# Mutating a nanobody against a DnaA N-terminal domain-containing protein

The starting design is a nanobody modelled against a DnaA N-terminal domain-containing protein from Actinomycetota. All binding outcomes and structures here are computed, not measured.

Target sequence: MNSEFSLETLKQSWNQVLDAVLEVDRVAWLLWFDARLVSLDGKVLEVSFADSEKFSGDHNFKSARKPEQTAKLVSAILQVTGVELEVIES

Starting nanobody: EVQLVESGGGLVQPGGSLTLSCAASGFTFSSYNMAWYRQAPGKKRELVAGISIRGAAAYMDSVKGRFTISRDNAKNSVYLQMNSLRAEDTAVYYCAAGQYGLDFDKYWGQGTLVTVSS

The two are predicted to dock like this:
């Protein structure tokens, strides 16, 4: 069924999602532009910032986004796709 | 075959200016968000600036007010005007094209070196 939500349909809508973020906050848009969409399991979207914030093996963690930045992404995804997702960072 | 080719890097004194260019081919340039990243020796690659398909620009705080990103869809090119350069701006600068109707990964150029040295 073409209306079924998946990681692939989110990826196809990603520029629309980023446009919705841009309308609210240009800095948020830039930060979420950097994201890779890793997986979608149920309603939990996993994202990664390996392109710009990955630490060496002597440091073990990514920078976490502030909750208000994540809320802007969640709101944009809801606006564009109609689906409310939880976002986690790996 | 997607290509992004950066140019315009070089050696410059602190306080100087450079303009970087990125020429794109092999994809519909006007449909992609574009960004500049940089990677200093021994450091992680970091985001510098981005520009949307509609021409809205955004900057990381470290360069805001000194750098200007722009795009020319007729020339399939994105530019980074760098003013008031500092030693900390020394890095290889990379052009990146964002996701649009394709795989989630970004397209990347090979980089152009900017050295700011007194």
């Amino acid at each position: 069924m073409n209306s079924e939500f998946s990681l692939e349909t989110l990826k196809q809508s990603w520029n629309q999602v980023l446009d919705a973020v841009l309308e609210v906050d240009r800095v948020a848009w830039l930060l979420w532009f950097d994201a890779r969409l890793v997986s979608l399991d149920g309603k939990v979207l996993e994202v990664s910032f390996a392109d710009s914030e990955k630490f060496s093996g002597d440091h073990n963690f990514k920078s976490a986004r502030k909750p208000e930045q994540t809320a802007k992404l969640v709101s944009a995804i809801l606006q564009v796709t109609g689906v409310e997702l939880e976002v986690i960072e790996s | 075959e997607v290509q992004l080719v950066e140019s315009g890097g070089g050696l410059v004194q602190p306080g100087g200016s450079l303009t970087l260019s990125c020429a794109a081919s092999g994809f519909t340039f006007s449909s992609y968000n574009m960004a500049w990243y940089r990677q200093a020796p021994g450091k992680k690659r970091e985001l510098v600036a981005g520009i949307s398909i509609r021409g809205a620009a955004a900057y990381m705080d470290s360069v805001k007010g000194r750098f200007t990103i722009s795009r020319d869809n007729a020339k399939n090119s994105v530019y980074l005007q760098m003013n008031s350069l500092r030693a900390e701006d020394t890095a290889v600068y990379y052009c990146a094209a964002g996701q649009y109707g394709l795989d989630f990964d970004k397209y990347w150029g090979q980089g152009t070196l900017v050295t700011v040295s007194s």

Numbering is sequential along each chain, with no antibody scheme. The binder's CDR1 rests on target W29 and F33, while CDR2 lies along helical target residues from D19 to L30. CDR3 reaches target K11, N15, D34 and R36. The framework also takes part, touching target L30, L31, D34 and the stretch around D51.

## CDR1, CDR2 and the target's helical face

Trial 1 makes I51M and A56Y in CDR2. Binder I51 only grazes target W29, and A56 rests against target L22. The pair is predicted to diminish binding. Y56 keeps the L22 contact and M51 grazes target F33, but binder N33 loses its packing against W29, among other losses. The mutations may disturb the neighboring fit, and the starting design remains the baseline.

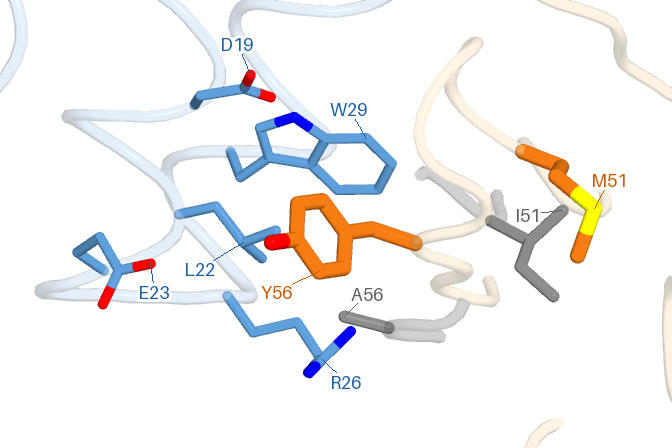
A56Y and I51M near target L22, R26 and W29, with old side chains gray, new ones orange and target residues blue. Dashes in these pictures mark polar contacts in a single prediction; the text goes by what most predictions agree on, which may be fewer bonds.

Trial 2 makes A57E, at a residue whose backbone hydrogen-bonds to target R26. The mutation is predicted to boost binding and joins the baseline. The backbone bond persists, and framework L47 gains contact with target D34. A negative charge near R26 could be favorable, but no salt bridge appears, so the contacts offer little explanation.

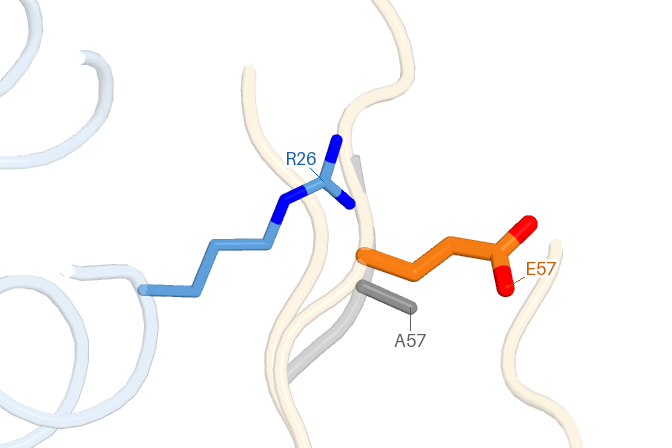
A57E beside target R26.

Trial 3 places two methionines in CDR1, N33M and A35M. Binder N33 lies against target W29 and F33, and binder A35 against F33. The change is predicted to destabilize the complex severely and is dropped. Both methionines keep those aromatic partners, but the pose shifts and binder Y37, L47 and K106 lose interactions with target D34. Methionine usually suits aromatic surfaces, so limited room is the likelier problem.

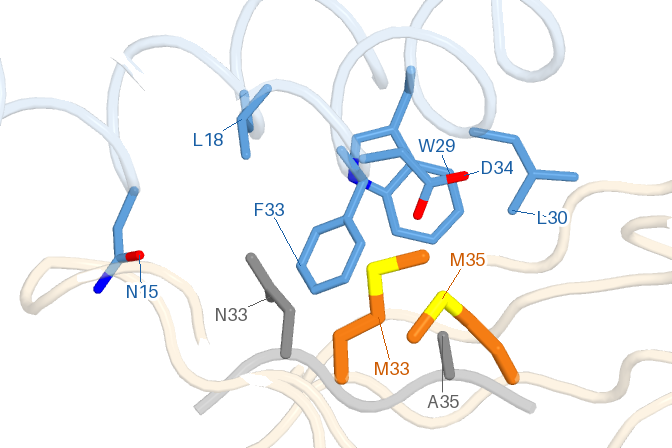
N33M and A35M with target W29, L30, F33 and D34.

In trial 4, A56R alone replaces the alanine that touches target L22. It is predicted to diminish binding, so alanine stays. R56 keeps the L22 contact and adds a salt bridge to target E23. An exposed salt bridge often yields little, and here the nearby positive charge of target R26 may offset it.

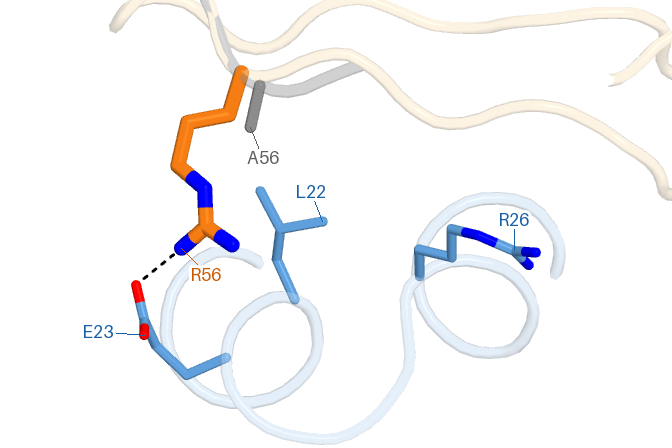
A56R among target L22, E23 and R26.

## CDR3 and its neighboring loops

Trial 5 combines S52T, F104Y and K106M. Binder S52 touches target W29, F104 sits against target K11, W14 and L37, and K106 bonds to the backbone of target D34 while pairing with target D51. The set is predicted to diminish binding sharply and is discarded. In a shifted pose, T52 stays on W29, Y104 moves to target D34 and R36, and M106 touches D34. Losing the lysine's polar bonds may let CDR3 slide, though no single mutation can be blamed.

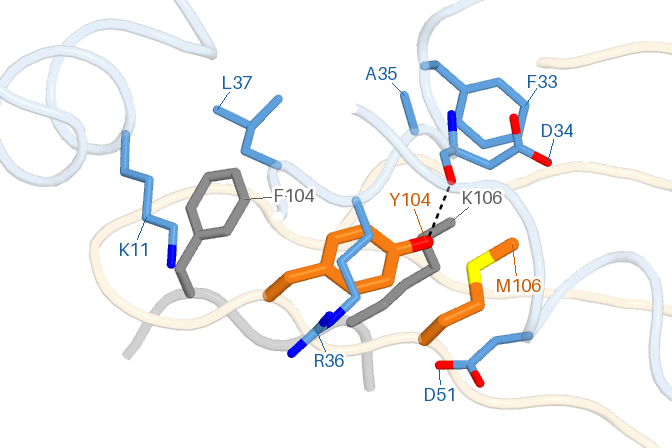
F104Y and K106M with target K11, D34, R36, L37 and D51.

Trial 6 spans all three CDRs with N33Y, R54Y and Q99L. Binder N33 contacts target W29 and F33, while R54 and Q99 only brush target D19 and N15, respectively. These mutations are predicted to destabilize the complex greatly, and none is kept. Y33 adds hydrogen bonds to N15 and D19, Y54 rests on D19, and the L99 backbone bonds to N15. However, binder L47 and K106 lose interactions with target D34, and F104 leaves target L37. The new bonds seem to come at the expense of the existing fit.

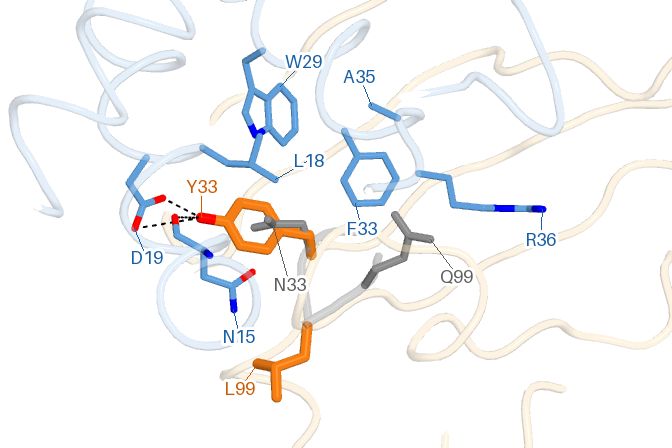
N33Y and Q99L near target N15, D19, W29 and F33.

Trial 7 changes two CDR3 aromatics through Y100R and F104Y. Y100 lies against target N15, and F104 against target K11, W14 and L37. The pair is predicted to diminish binding, leaving the baseline in place. R100 hardly reaches N15, and Y104 retains only K11. Reduced packing is a plausible cause, although the two effects cannot be separated.

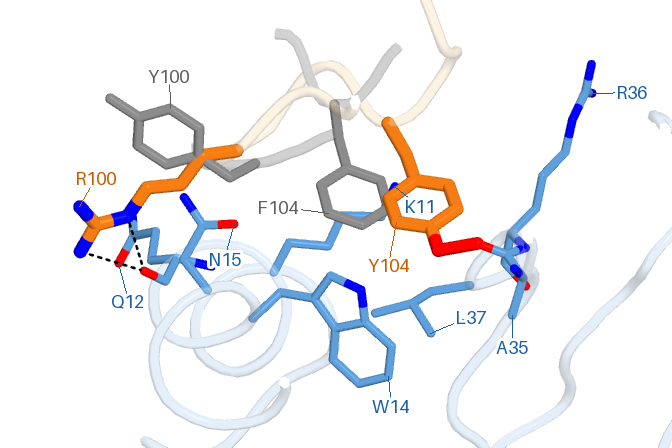
Y100R and F104Y with target K11, W14, N15 and L37.

Trial 8 pairs E57Q with F104D, altering the residue whose backbone bonds to target R26 and the ring that meets target K11, W14 and L37. Binding is predicted to stay about the same, and the baseline is retained. Q57 preserves the backbone bond, while D104 touches only K11. Aspartate near that lysine may make up for the lost packing, which suggests that the ring is not indispensable.

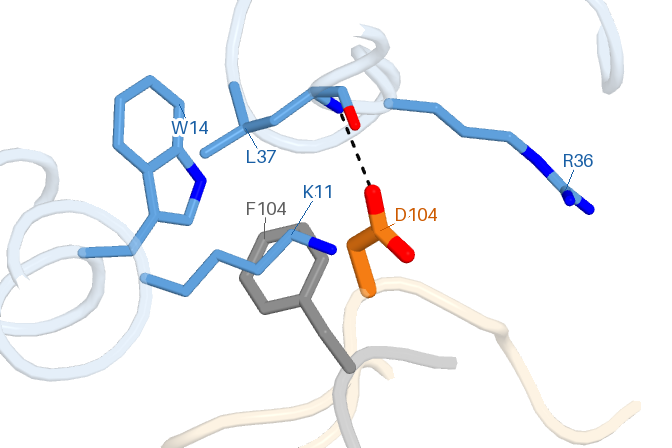
F104D beside target K11, W14, R36 and L37.

Trial 9 makes S31D and Q99H, at two binder positions that merely skim target N15. Together they are predicted to destabilize the complex and are set aside. D31 remains marginal, H99 has no lasting contact, and binder Y100 gains packing against target K11 and Q12. These contacts do not explain the decline.

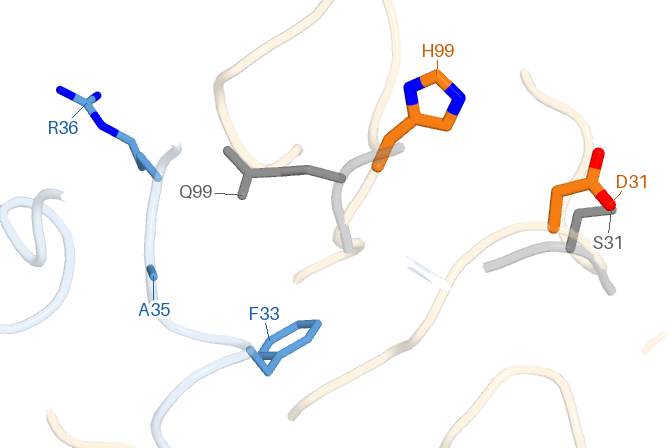
Q99H and S31D, shown with target F33, A35 and R36.

Trial 10 couples S52T with K106R. Binder S52 touches target W29, and K106 links to the backbone of target D34 and the charge of target D51. The combination is predicted to diminish binding steeply and is not adopted. T52 still meets W29, but the pose shifts, R106 finds no stable partner, and binder N33 and A56 lose packing. Positive charge alone seems insufficient at 106, perhaps because arginine's broader tip fits differently, although S52T may contribute.

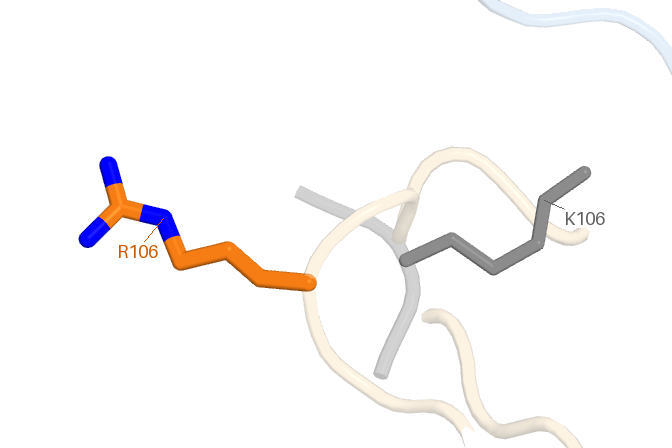
K106R with the old binder laid onto the new pose and no target residue near enough to draw.

Trial 11 introduces N33A and Y100H, where binder N33 touches target W29 and F33 and Y100 touches target N15. The mutations are predicted to destabilize the complex, so both original residues stay. A33 keeps only F33, and H100 makes just faint contact with target A35 and R36. Both smaller side chains probably cover the surface less well.

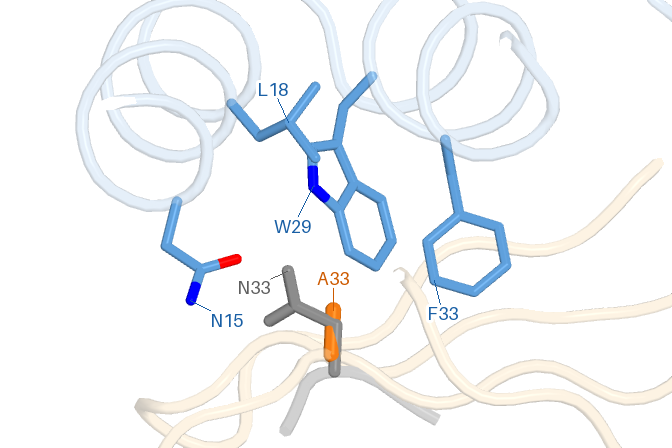
N33A near target N15, L18, W29 and F33.

Trial 12 isolates K106M, replacing the lysine that bonds to the target's D34 backbone and D51 side chain. It is predicted to diminish binding, and the baseline holds. M106 lies against target F33 and D34 without either polar link, while framework Y37 and L47 lose their packing on D34. In this pose, nonpolar contact apparently does not repay the lost bonds.

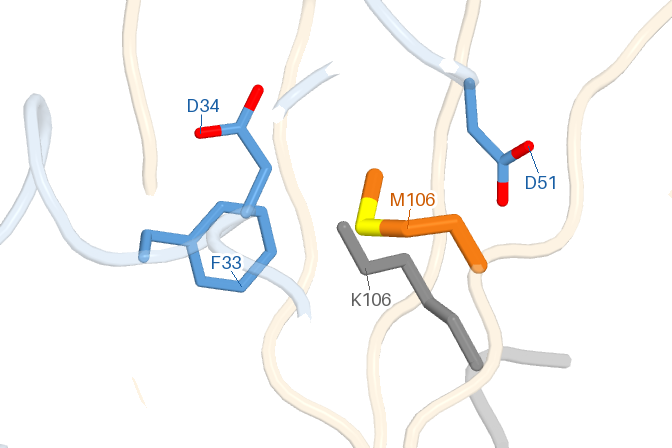
K106M with target F33, D34 and D51.

Trial 13 makes F104V alone, removing the ring that contacts target K11, W14 and L37. The mutation is predicted to destabilize the complex and is dropped. V104 has no persistent contact with the target. Valine is probably too short to reach this patch, and it lacks the charge that may hold aspartate near K11 in trial 8.

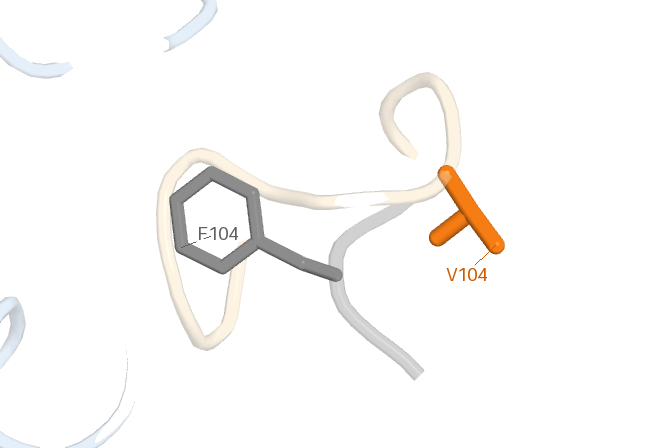
F104V with the old binder overlaid on the new pose and no target residue within drawing distance.

## Around target W29, F33 and D34

Trial 14 combines the reversion E57A with G98V in CDR3. The E57 backbone bonds to target R26, and G98 scarcely touches target F33. The pair is predicted to boost binding and becomes the baseline. A57 keeps the backbone bond, and V98 packs against target F33 and D34. The pose shifts, adding framework contacts from K44 to target F61, R45 to target S52 and L47 to F33, while some packing on D34 and K11 of the target is lost. Since trial 2 favors glutamate over alanine, valine filling space beside F33 is the likelier source of the gain, though it is not tested alone.

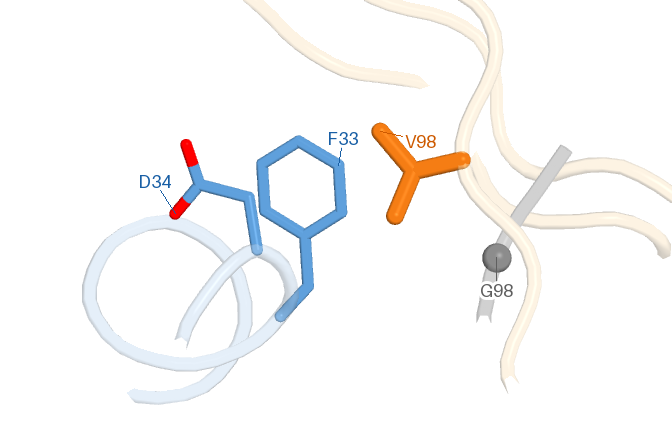
G98V beside target F33 and D34.

Trial 15 applies A56R, Y100R and F104Y to this baseline. A56 touches target L22. Y100 now rests on target W14 and L37 and hydrogen-bonds to target N15, A35 and L37, while F104 lies on target D34 and R36. The set is predicted to diminish binding and is rejected. R56 pairs with target E23 but sits near the like charge of target R26. R100 forms salt bridges with target D34 and D51, Y104 disengages, and framework R45 loses hydrogen bonds. The added ion pairs appear not to compensate for the lost packing and bonds.

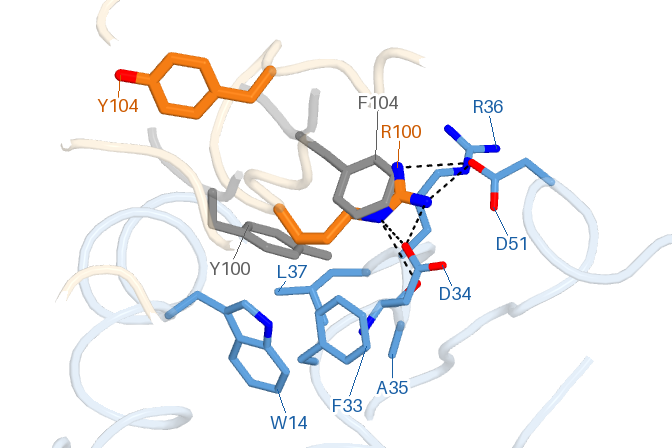
Y100R and F104Y among target W14, D34, R36, L37 and D51.

Trial 16 enlarges three binder residues with G50R, S52N and F104W. G50 brushes target W29 and L30, binder S52 rests on W29, and F104 on target D34 and R36. The mutations are predicted to destabilize the complex severely, and the baseline stands. No reliable pose emerges, so new contacts cannot be assigned. Arginine may not fit where glycine sits so near the target helix, but this is conjecture.

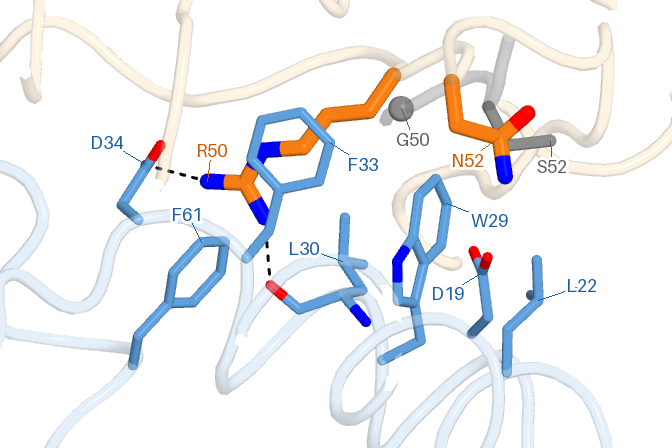
G50R and S52N, shown with target L22, W29, L30 and F33.

Trial 17 brings together S52T, A56Q and K106M. Binder S52 touches target W29 and A56 touches target L22, while K106 now pairs with target D34 and hydrogen-bonds to target S52. The set is predicted to stabilize the complex, and all three enter the baseline. T52 reaches both L22 and W29, Q56 spans L22 and target R26, and M106 lies against target D51 and S52. Binder D103 gains a salt bridge to target K11 and F104 packs more broadly, although framework K44 and R45 each lose a polar link. S52T and K106M both appear in earlier setbacks, so the pose reached in trial 14, or the company of Q56, may account for the difference.

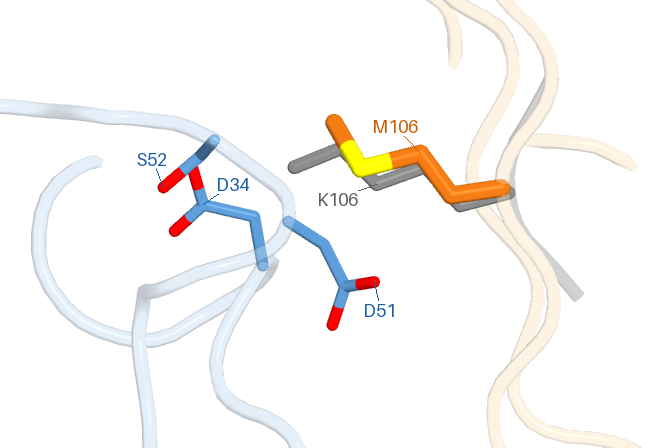
K106M with target D34, D51 and S52.

Trial 18 makes N33R and the reversion Q56A. Binder N33 contacts target W29 and F33, and Q56 contacts target L22 and R26. The pair is predicted to diminish binding and is not retained. R33 keeps both aromatic partners and adds a hydrogen bond to target N15, whereas A56 only grazes L22 and R26. Lost packing at 56, added bulk at 33, or both could be responsible.

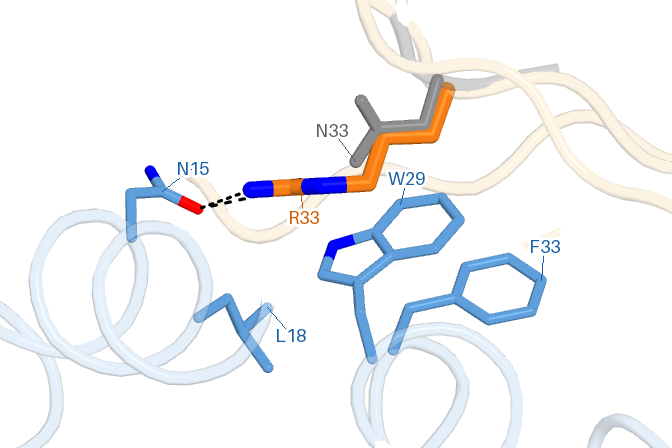
N33R near target N15, L18, W29 and F33.

## The interface as a whole

The best design is that of trial 17, which differs from the start by S52T, A56Q, G98V and K106M. Together these mutations are predicted to boost binding greatly, and the interface is modelled with confidence.

Best design: EVQLVESGGGLVQPGGSLTLSCAASGFTFSSYNMAWYRQAPGKKRELVAGITIRGQAAYMDSVKGRFTISRDNAKNSVYLQMNSLRAEDTAVYYCAAVQYGLDFDMYWGQGTLVTVSS

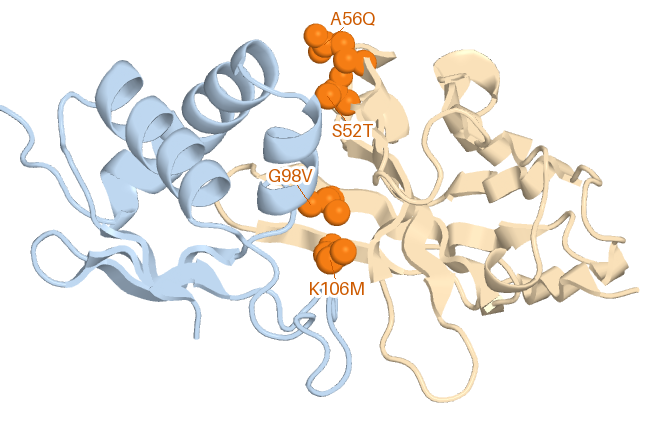
The whole final complex, with the target pale blue, the binder pale orange and side chains that differ from the start as orange spheres.

The predictions favor a close fit of modest side chains around target W29, L30 and F33. Binder N33, A35, L47, A58 and M60 cover this surface, and a small hydrophobic valine at 98 adds to it. Toward target L22 and R26, the favored combination has threonine at 52, neutral glutamine at 56 and a backbone hydrogen bond from 57.

In CDR3, the predictions favor tyrosine at 100, which offers both a ring and hydrogen bonding near target W14 and L37. Phenylalanine serves at 104, although aspartate is tolerated alongside E57Q in the earlier pose. Position 106 depends on context, with lysine preferred in that earlier pose and methionine accommodated in the best design. Polar links surround this core, from binder Y37, R54, D103 and W108 to target D34, D19, K11 and D51, respectively.

The predictions disfavor arginine at binder position 56 and valine at 104, along with combinations that put bulky residues at 33, 35 or 50 or replace Y100. They also argue against adding a salt bridge or hydrogen bond at the cost of packing already in place.